# Mutating an antibody Fv against a RusA-like endodeoxyribonuclease

The target is a RusA-like crossover junction endodeoxyribonuclease from unclassified Caudoviricetes.

Target sequence: MSDYTFELPIYGMIKQTKSNRNAAMTFNWCRAAKCWTYDEAKKKFKKHMEPQIKQFDPIDLKIRIKYVYYAKRKGTDLDNFVSVVKKFFQDSLSEHGFIPDDNTSYIIKSSEEYGGIDRDNPRVMAYITIVE

Starting Fv, numbered sequentially along each chain: VH: DVQLQESGPSLVKPSQTLSLTCSVTGDSITKKTSSWIRKFPGNRLEYMGFVDSDGYTGYNPSLKSRISITRDTSKNQYYLDLNSVTTEDTATYYCANGDTMYWGQGTLVTVSA VL: DIVLTQSPATLSVTPGNSVSLSCRASQSVGNMLHWYQQKSHESPRLLIKYASTRESGIPSRFSGSGSGTDFTLSINSVETEDFGMYFCQQSYDDLWTFGGGTKLEIK

A model of the two together, with the target as the first chain:
Amino acid sequence: MSDYTFELPIYGMIKQTKSNRNAAMTFNWCRAAKCWTYDEAKKKFKKHMEPQIKQFDPIDLKIRIKYVYYAKRKGTDLDNFVSVVKKFFQDSLSEHGFIPDDNTSYIIKSSEEYGGIDRDNPRVMAYITIVE
Amino acid sequence: DVQLQESGPSLVKPSQTLSLTCSVTGDSITKKTSSWIRKFPGNRLEYMGFVDSDGYTGYNPSLKSRISITRDTSKNQYYLDLNSVTTEDTATYYCANGDTMYWGQGTLVTVSA
Amino acid sequence: DIVLTQSPATLSVTPGNSVSLSCRASQSVGNMLHWYQQKSHESPRLLIKYASTRESGIPSRFSGSGSGTDFTLSINSVETEDFGMYFCQQSYDDLWTFGGGTKLEIK
């Protein structure tokens, strides 16, 4: 059982273009993105997460985070689809004040696993456990 | 409220192509996965394939050489084509909407000479 | 292919009694396991999604449990309207599969 559960978007955070109707925030996208496109996606992600994060009181405790990736389609690379979302989420946790900092003083372990396919709701689930 | 209705022939001869239409009302087929499932005599269910919200398709490997799933977003319909049918393709065919499927009423298709 | 094995194949029960239906997967499917009811001359109806989440409008006497490979659908105080076929279905991989079904019938 986790102490906190969050649903993290993979799609819908990148401004649509003619050639990029429904882009995912992947590592490959991140490498190719212009800096303002990257910054806008990060800002949109942080705003999206605010109501989920702000429903909880801040903690000053060490945590572990388990990420579960639910893919839109088979054959996708776990690291490519989780890495950017994971970074944006951990930044959002500290920036919204849930934890004091998102470094190894507070986030002492993370793990990633493949959860299967959920074609209509691809996402990364984050399960947080307090470490005593 | 999403509603799905299967339509097409109830009798098809062996070696012909079985063609079915799923008509969807109440929501756009571009929002969720569109599926075809069949139920054989004896209550065995088989997932046949899908077209997702982006138009990508996937098929059951046992049917891959014979199956095609397409859609027409302007009519809010999607289609099943199953080529070279045999009597073993006799089944009730269902269309379904979404990853946690909401099913149509089903249509019995009999393949006989 | 992920094989789902349902047991028993047939379950006879007197209305008012409680029953449990089993579904076992050939490999872990996490929580990506769903339960459907199909009565005579009807299409399947979703009862339980993601192993344990009851679909809106489903009576509270239906509950689901399990994760990984072993799953159970429980029906407390079976009513006459509950008789019919019950199927489990996994959505963990691209090729969705169904169990062989359990027929729930009056004893």

Every structure and binding effect described here was predicted by computation, not measured.

## Heavy Y56R and D99L

The binder bearing heavy Y56R and D99L was predicted to fall far short of the starting design, the initial working design. Heavy Tyr56 had packed against the target's Arg73, and heavy Asp99 had hydrogen-bonded to the target's backbone at Arg119 and Asp120. No reliable pose emerged, but arginine could repel Arg73, and leucine's side chain cannot hydrogen-bond.

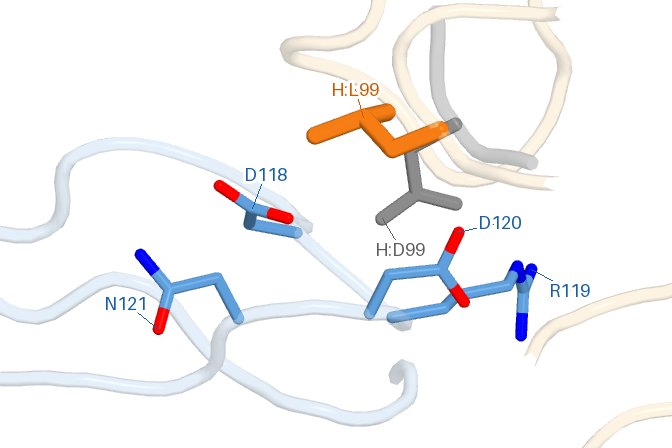
Heavy D99L beside target Asp118, Arg119, Asp120 and Asn121, with the old side chain gray, the new one orange and target residues blue. Here and below, any dashes link polar atoms that lie close in one sampled model; some don't hold up in repeat predictions, and the text doesn't count them.

## Heavy Y56D and light W96F

The thing to know about heavy Y56D with light W96F is that the pair weakened predicted binding. The original rings had lain against the target's Arg73 and Arg119, respectively. Both replacements offered less surface, but with the pose uncertain, neither could be singled out.

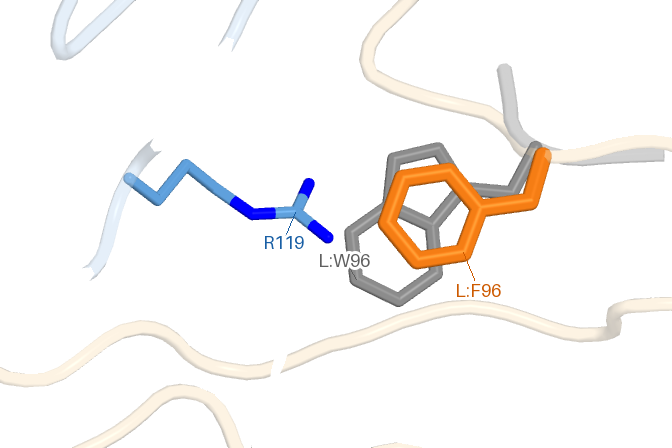
Light W96F beside target Arg119.

## Heavy S53N and light Y92D

Heavy S53N with light Y92D was flagged as probably much looser than the working design. Heavy Ser53 had only grazed the target's Lys72, whereas light Tyr92 had covered target Tyr114, Gly115 and Gly116. The candidate could not be placed reliably. Glycines leave backbone exposed for a flat ring to rest on, so losing the tyrosine seemed the likelier cause.

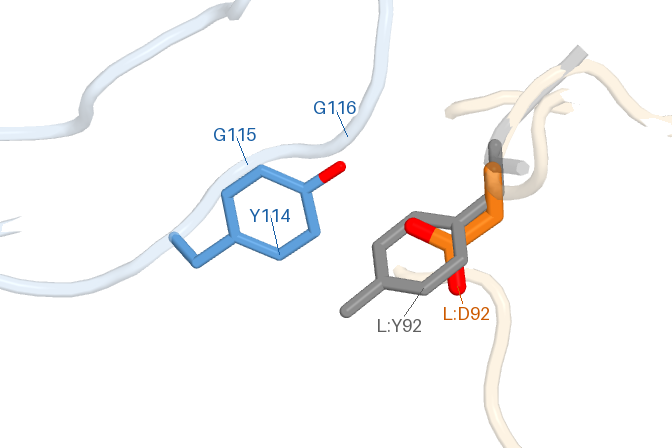
Light Y92D, overlaid on the earlier design's pose, beside target Tyr114, Gly115 and Gly116.

## Heavy D54A and light S91F

The candidate carrying heavy D54A and light S91F badly underperformed the working design in the prediction. Alanine could not keep heavy Asp54's salt bridges to target Lys72 and Arg73. Phenylalanine may also have crowded the spot where light Ser91 had brushed target Ile117. No dependable structure was available to separate these explanations.

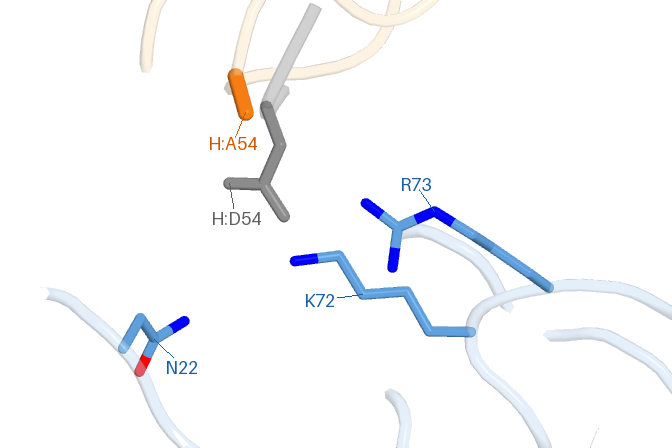
Heavy D54A near target Asn22, Lys72 and Arg73.

## Heavy D99N and light E55M

Heavy D99N with light E55M strengthened the predicted interaction. Heavy Asp99 had sat close to two like charges, the target's Asp118 and Asp120. Neutral Asn99 hydrogen-bonded to Asp118 and kept its backbone bond to Asp120, plausibly relieving repulsion while staying polar. Light position 55 made no steady target contact before or after, though its contribution was not isolated.

Elsewhere, light Ser91 gained a backbone hydrogen bond with target Ile117, while salt bridges from heavy Asp54 to target Arg73 and light Asp94 to target Arg119 disappeared. This candidate became the working design.

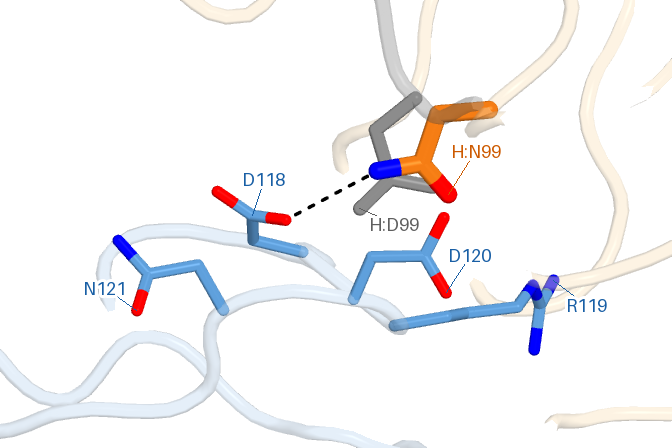
Heavy D99N beside target Asp118, Arg119, Asp120 and Asn121.

## Light S91I and Y92V

Light S91I with Y92V came out as probably far looser than the working design. Light Ser91 and Tyr92 had made backbone hydrogen bonds to target Ile117 and Tyr114, respectively. The new pose was unresolved, but two beta-branched residues may have distorted this stretch, and valine could hardly replace the ring's packing.

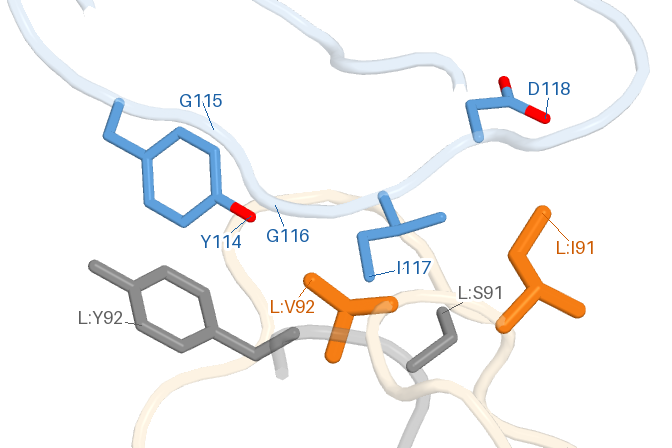
Light S91I and Y92V along target residues Tyr114 to Asp118.

## Heavy K31N and F50W

The binder with heavy K31N and F50W was predicted to underperform the working design. Heavy position 31 had no lasting target contact either way, and heavy Trp50 packed against target Arg119 as phenylalanine had. Light Asp94 regained its Arg119 salt bridge but lost a hydrogen bond to the backbone of target Lys74. These contacts did not clearly explain the decline.

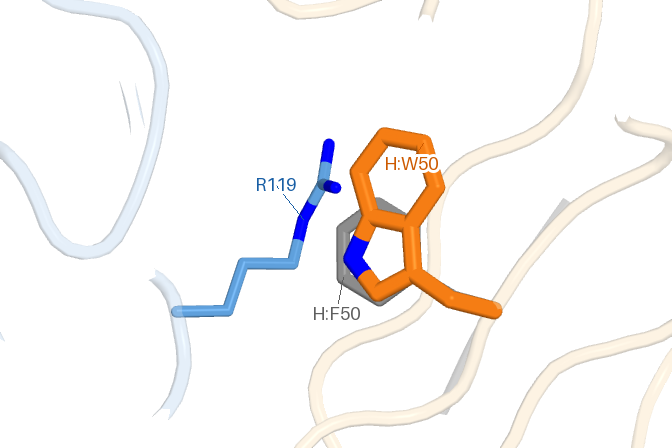
Heavy F50W beside target Arg119.

## Light Y50H and S91E

Light Y50H with S91E greatly weakened the modelled interaction. Light Tyr50 had hydrogen-bonded to target Asp118, which the shorter histidine scarcely reached. Light Glu91 kept the backbone bond with target Ile117 but brought a negative charge near Asp118. Together they apparently exchanged a partner of that aspartate for a repelling neighbor.

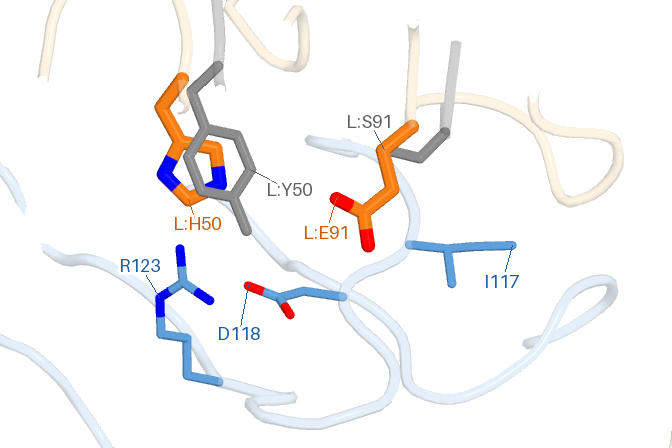
Light Y50H and S91E near target Ile117, Asp118 and Arg123.

## Heavy F50D and light Y92Q

Heavy F50D with light Y92Q was marked as probably much weaker than the working design, and yielded no trustworthy pose. The mutations removed the rings lying against target Arg119 and target Tyr114 to Gly116. Although aspartate complements arginine in charge, that evidently did not offset the combined losses.

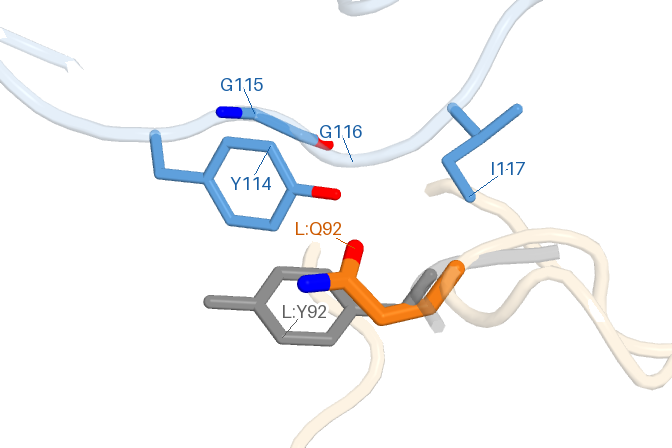
Light Y92Q beside target Tyr114, Gly115, Gly116 and Ile117.

## Heavy D54Q and Y56D

The candidate bearing heavy D54Q and Y56D was predicted to perform much like the working design, which was retained. Heavy Gln54 gave up a hydrogen bond to target Asn22 and a salt bridge to target Lys72, while heavy Asp56 lost the tyrosine's packing on target Arg73. Those contacts therefore looked dispensable, although the new aspartate may have compensated by keeping the loop acidic.

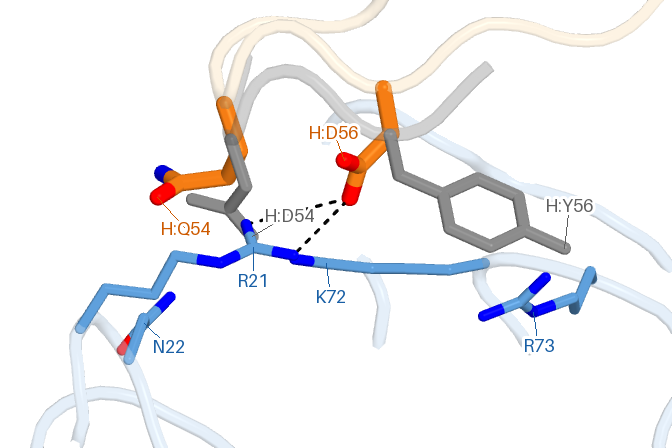
Heavy D54Q and Y56D near target Arg21, Asn22, Lys72 and Arg73.

## Heavy G58D and M101Q

Heavy G58D with M101Q left the predicted interaction essentially alone. Neither position contacted the target consistently before or after, which probably explained the indifference. Neither mutation was kept.

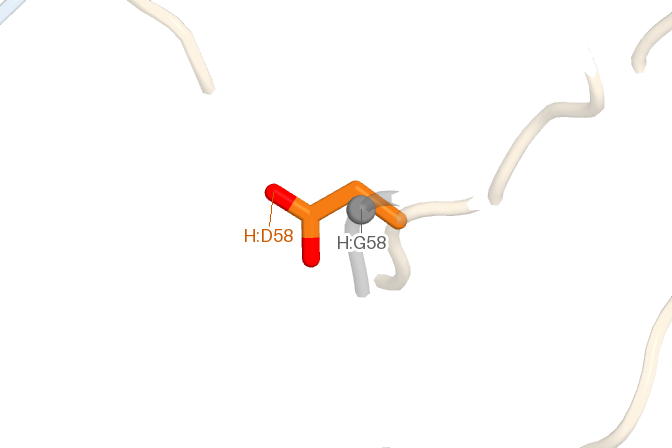
Heavy G58D, with no target residue near enough to draw.

## Heavy T33K and F50E

Heavy T33K with F50E registered as probably far looser than the working design. Heavy Thr33 had hydrogen-bonded to target Asp120 and, like heavy Phe50, packed against target Arg119. The complex could not be modelled with confidence. Long, charged side chains may have fitted poorly here, with lysine also repelling Arg119.

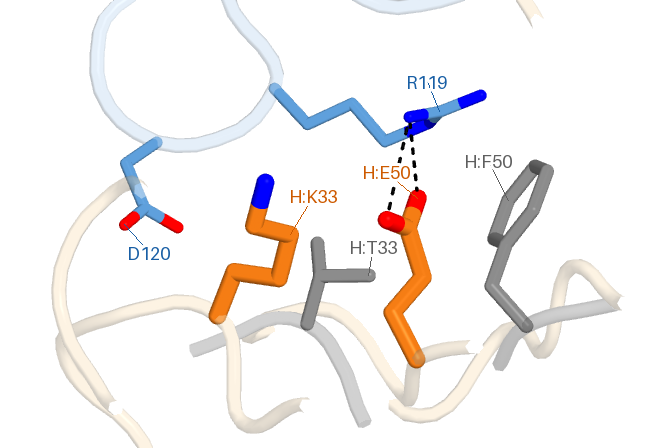
Heavy T33K and F50E beside target Arg119 and Asp120.

## Heavy T33S and light M32L

The binder carrying heavy T33S and light M32L roughly matched the working design in the prediction. Heavy Ser33 retained a hydroxyl and all of threonine's contacts with target Arg119 and Asp120. Light Leu32 still packed against target Tyr70 and Gly116 but lost methionine's reach to Gly115 and Ile117. Gains and losses elsewhere may have balanced, and the pair was not adopted.

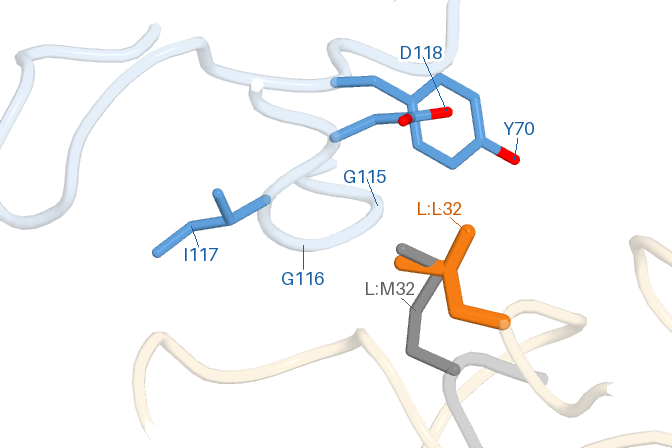
Light M32L near target Tyr70, Gly115, Gly116, Ile117 and Asp118.

## Heavy D52E and light W96Y

Heavy D52E with light W96Y sharply weakened predicted binding, leaving the pose uncertain. Heavy Asp52 had formed a salt bridge with target Arg73, and light Trp96 had packed against target Ile117 and Arg119. Glutamate's extra length could have misplaced the charge, or tyrosine's hydroxyl could have lacked a partner.

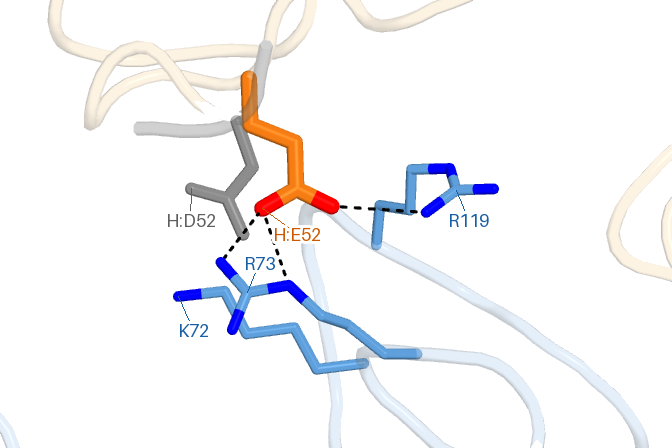
Heavy D52E near target Lys72, Arg73 and Arg119.

## Heavy T33S and light W96F

Heavy T33S with light W96F was flagged as probably tighter than the working design. Both residues kept their contacts: heavy Ser33 with target Arg119 and Asp120, and light Phe96 with target Ile117 and Arg119. The gains appeared in heavy CDR-H2, where Asp52 packed against target Lys72, Ser53 hydrogen-bonded to it, and Asp54 recovered its salt bridge to target Arg73.

Slightly smaller side chains may have let the Fv settle better. Neither mutation had brought an improvement in its earlier pairing, so context seemed to matter. This candidate became the working design.

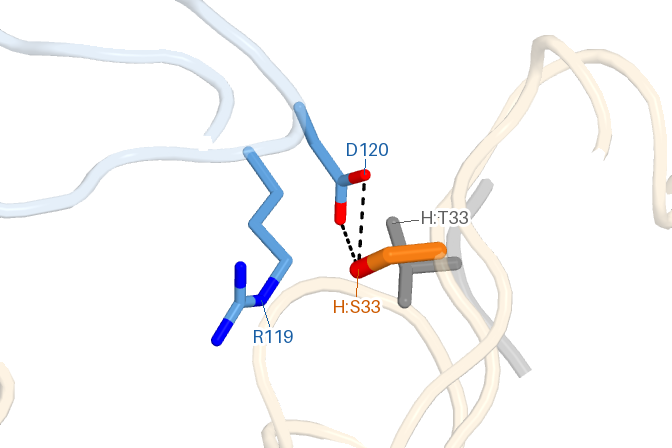
Heavy T33S beside target Arg119 and Asp120.

## Light D94E and F96W

The candidate bearing light D94E and F96W was predicted to underperform the working design. Light Glu94 formed a salt bridge with target Lys74 but lost aspartate's bond to the Lys74 backbone and its salt bridge to target Arg119. The restored light Trp96 touched Arg119 but not target Ile117. The result was consistent with a preference for compact residues here, without isolating either.

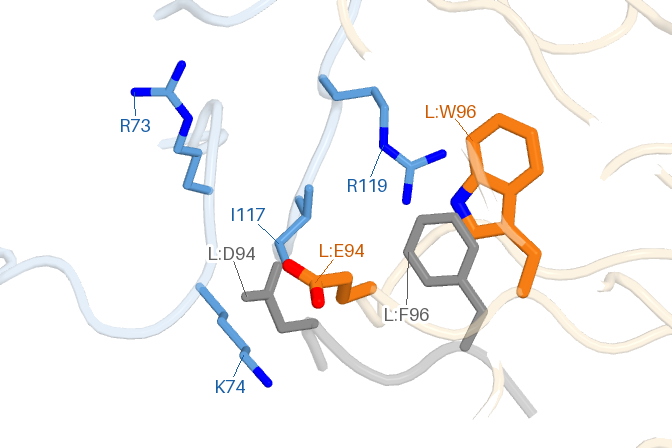
Light D94E and F96W near target Arg73, Lys74, Ile117 and Arg119.

## The resulting design and what the predictions favor

The best design combined heavy T33S and D99N with light E55M and W96F. It was predicted to bind far better than the start, with a confidently modelled interface.

Final sequences: VH: DVQLQESGPSLVKPSQTLSLTCSVTGDSITKKSSSWIRKFPGNRLEYMGFVDSDGYTGYNPSLKSRISITRDTSKNQYYLDLNSVTTEDTATYYCANGNTMYWGQGTLVTVSA VL: DIVLTQSPATLSVTPGNSVSLSCRASQSVGNMLHWYQQKSHESPRLLIKYASTRMSGIPSRFSGSGSGTDFTLSINSVETEDFGMYFCQQSYDDLFTFGGGTKLEIK

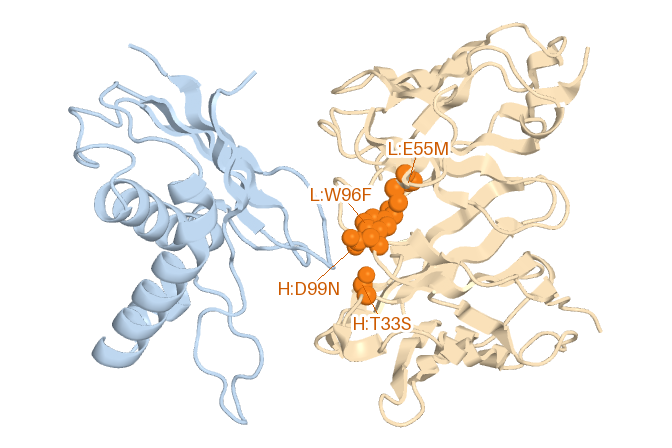
The final complex, with the target pale blue, the binder pale orange and side chains that differ from the start as orange spheres.

The predictions favored a close fit around the target's Tyr114 to Asp120 stretch. Target Arg119 was best served by phenylalanines at heavy 50 and light 96 and a short acid at light 94. Target Asp118 and Asp120 suited uncharged hydrogen-bonding partners: heavy Asn99, heavy Ser33 and light Tyr50. Light Tyr92 and Met32 covered the glycine-containing segment, with a small serine at light 91 bonding to the target's backbone.

Aspartates at heavy 52 and 54 and light 93 complemented target Lys72, Arg73 and Lys74, although heavy 54 and 56 tolerated a joint change.

Because mutations came in pairs, these preferences remain inferences. The predictions argued against placing acids beside target Asp118, removing the ring at light 92, enlarging light 91, or putting charged residues at heavy 33 and 50, even when the charge looked complementary.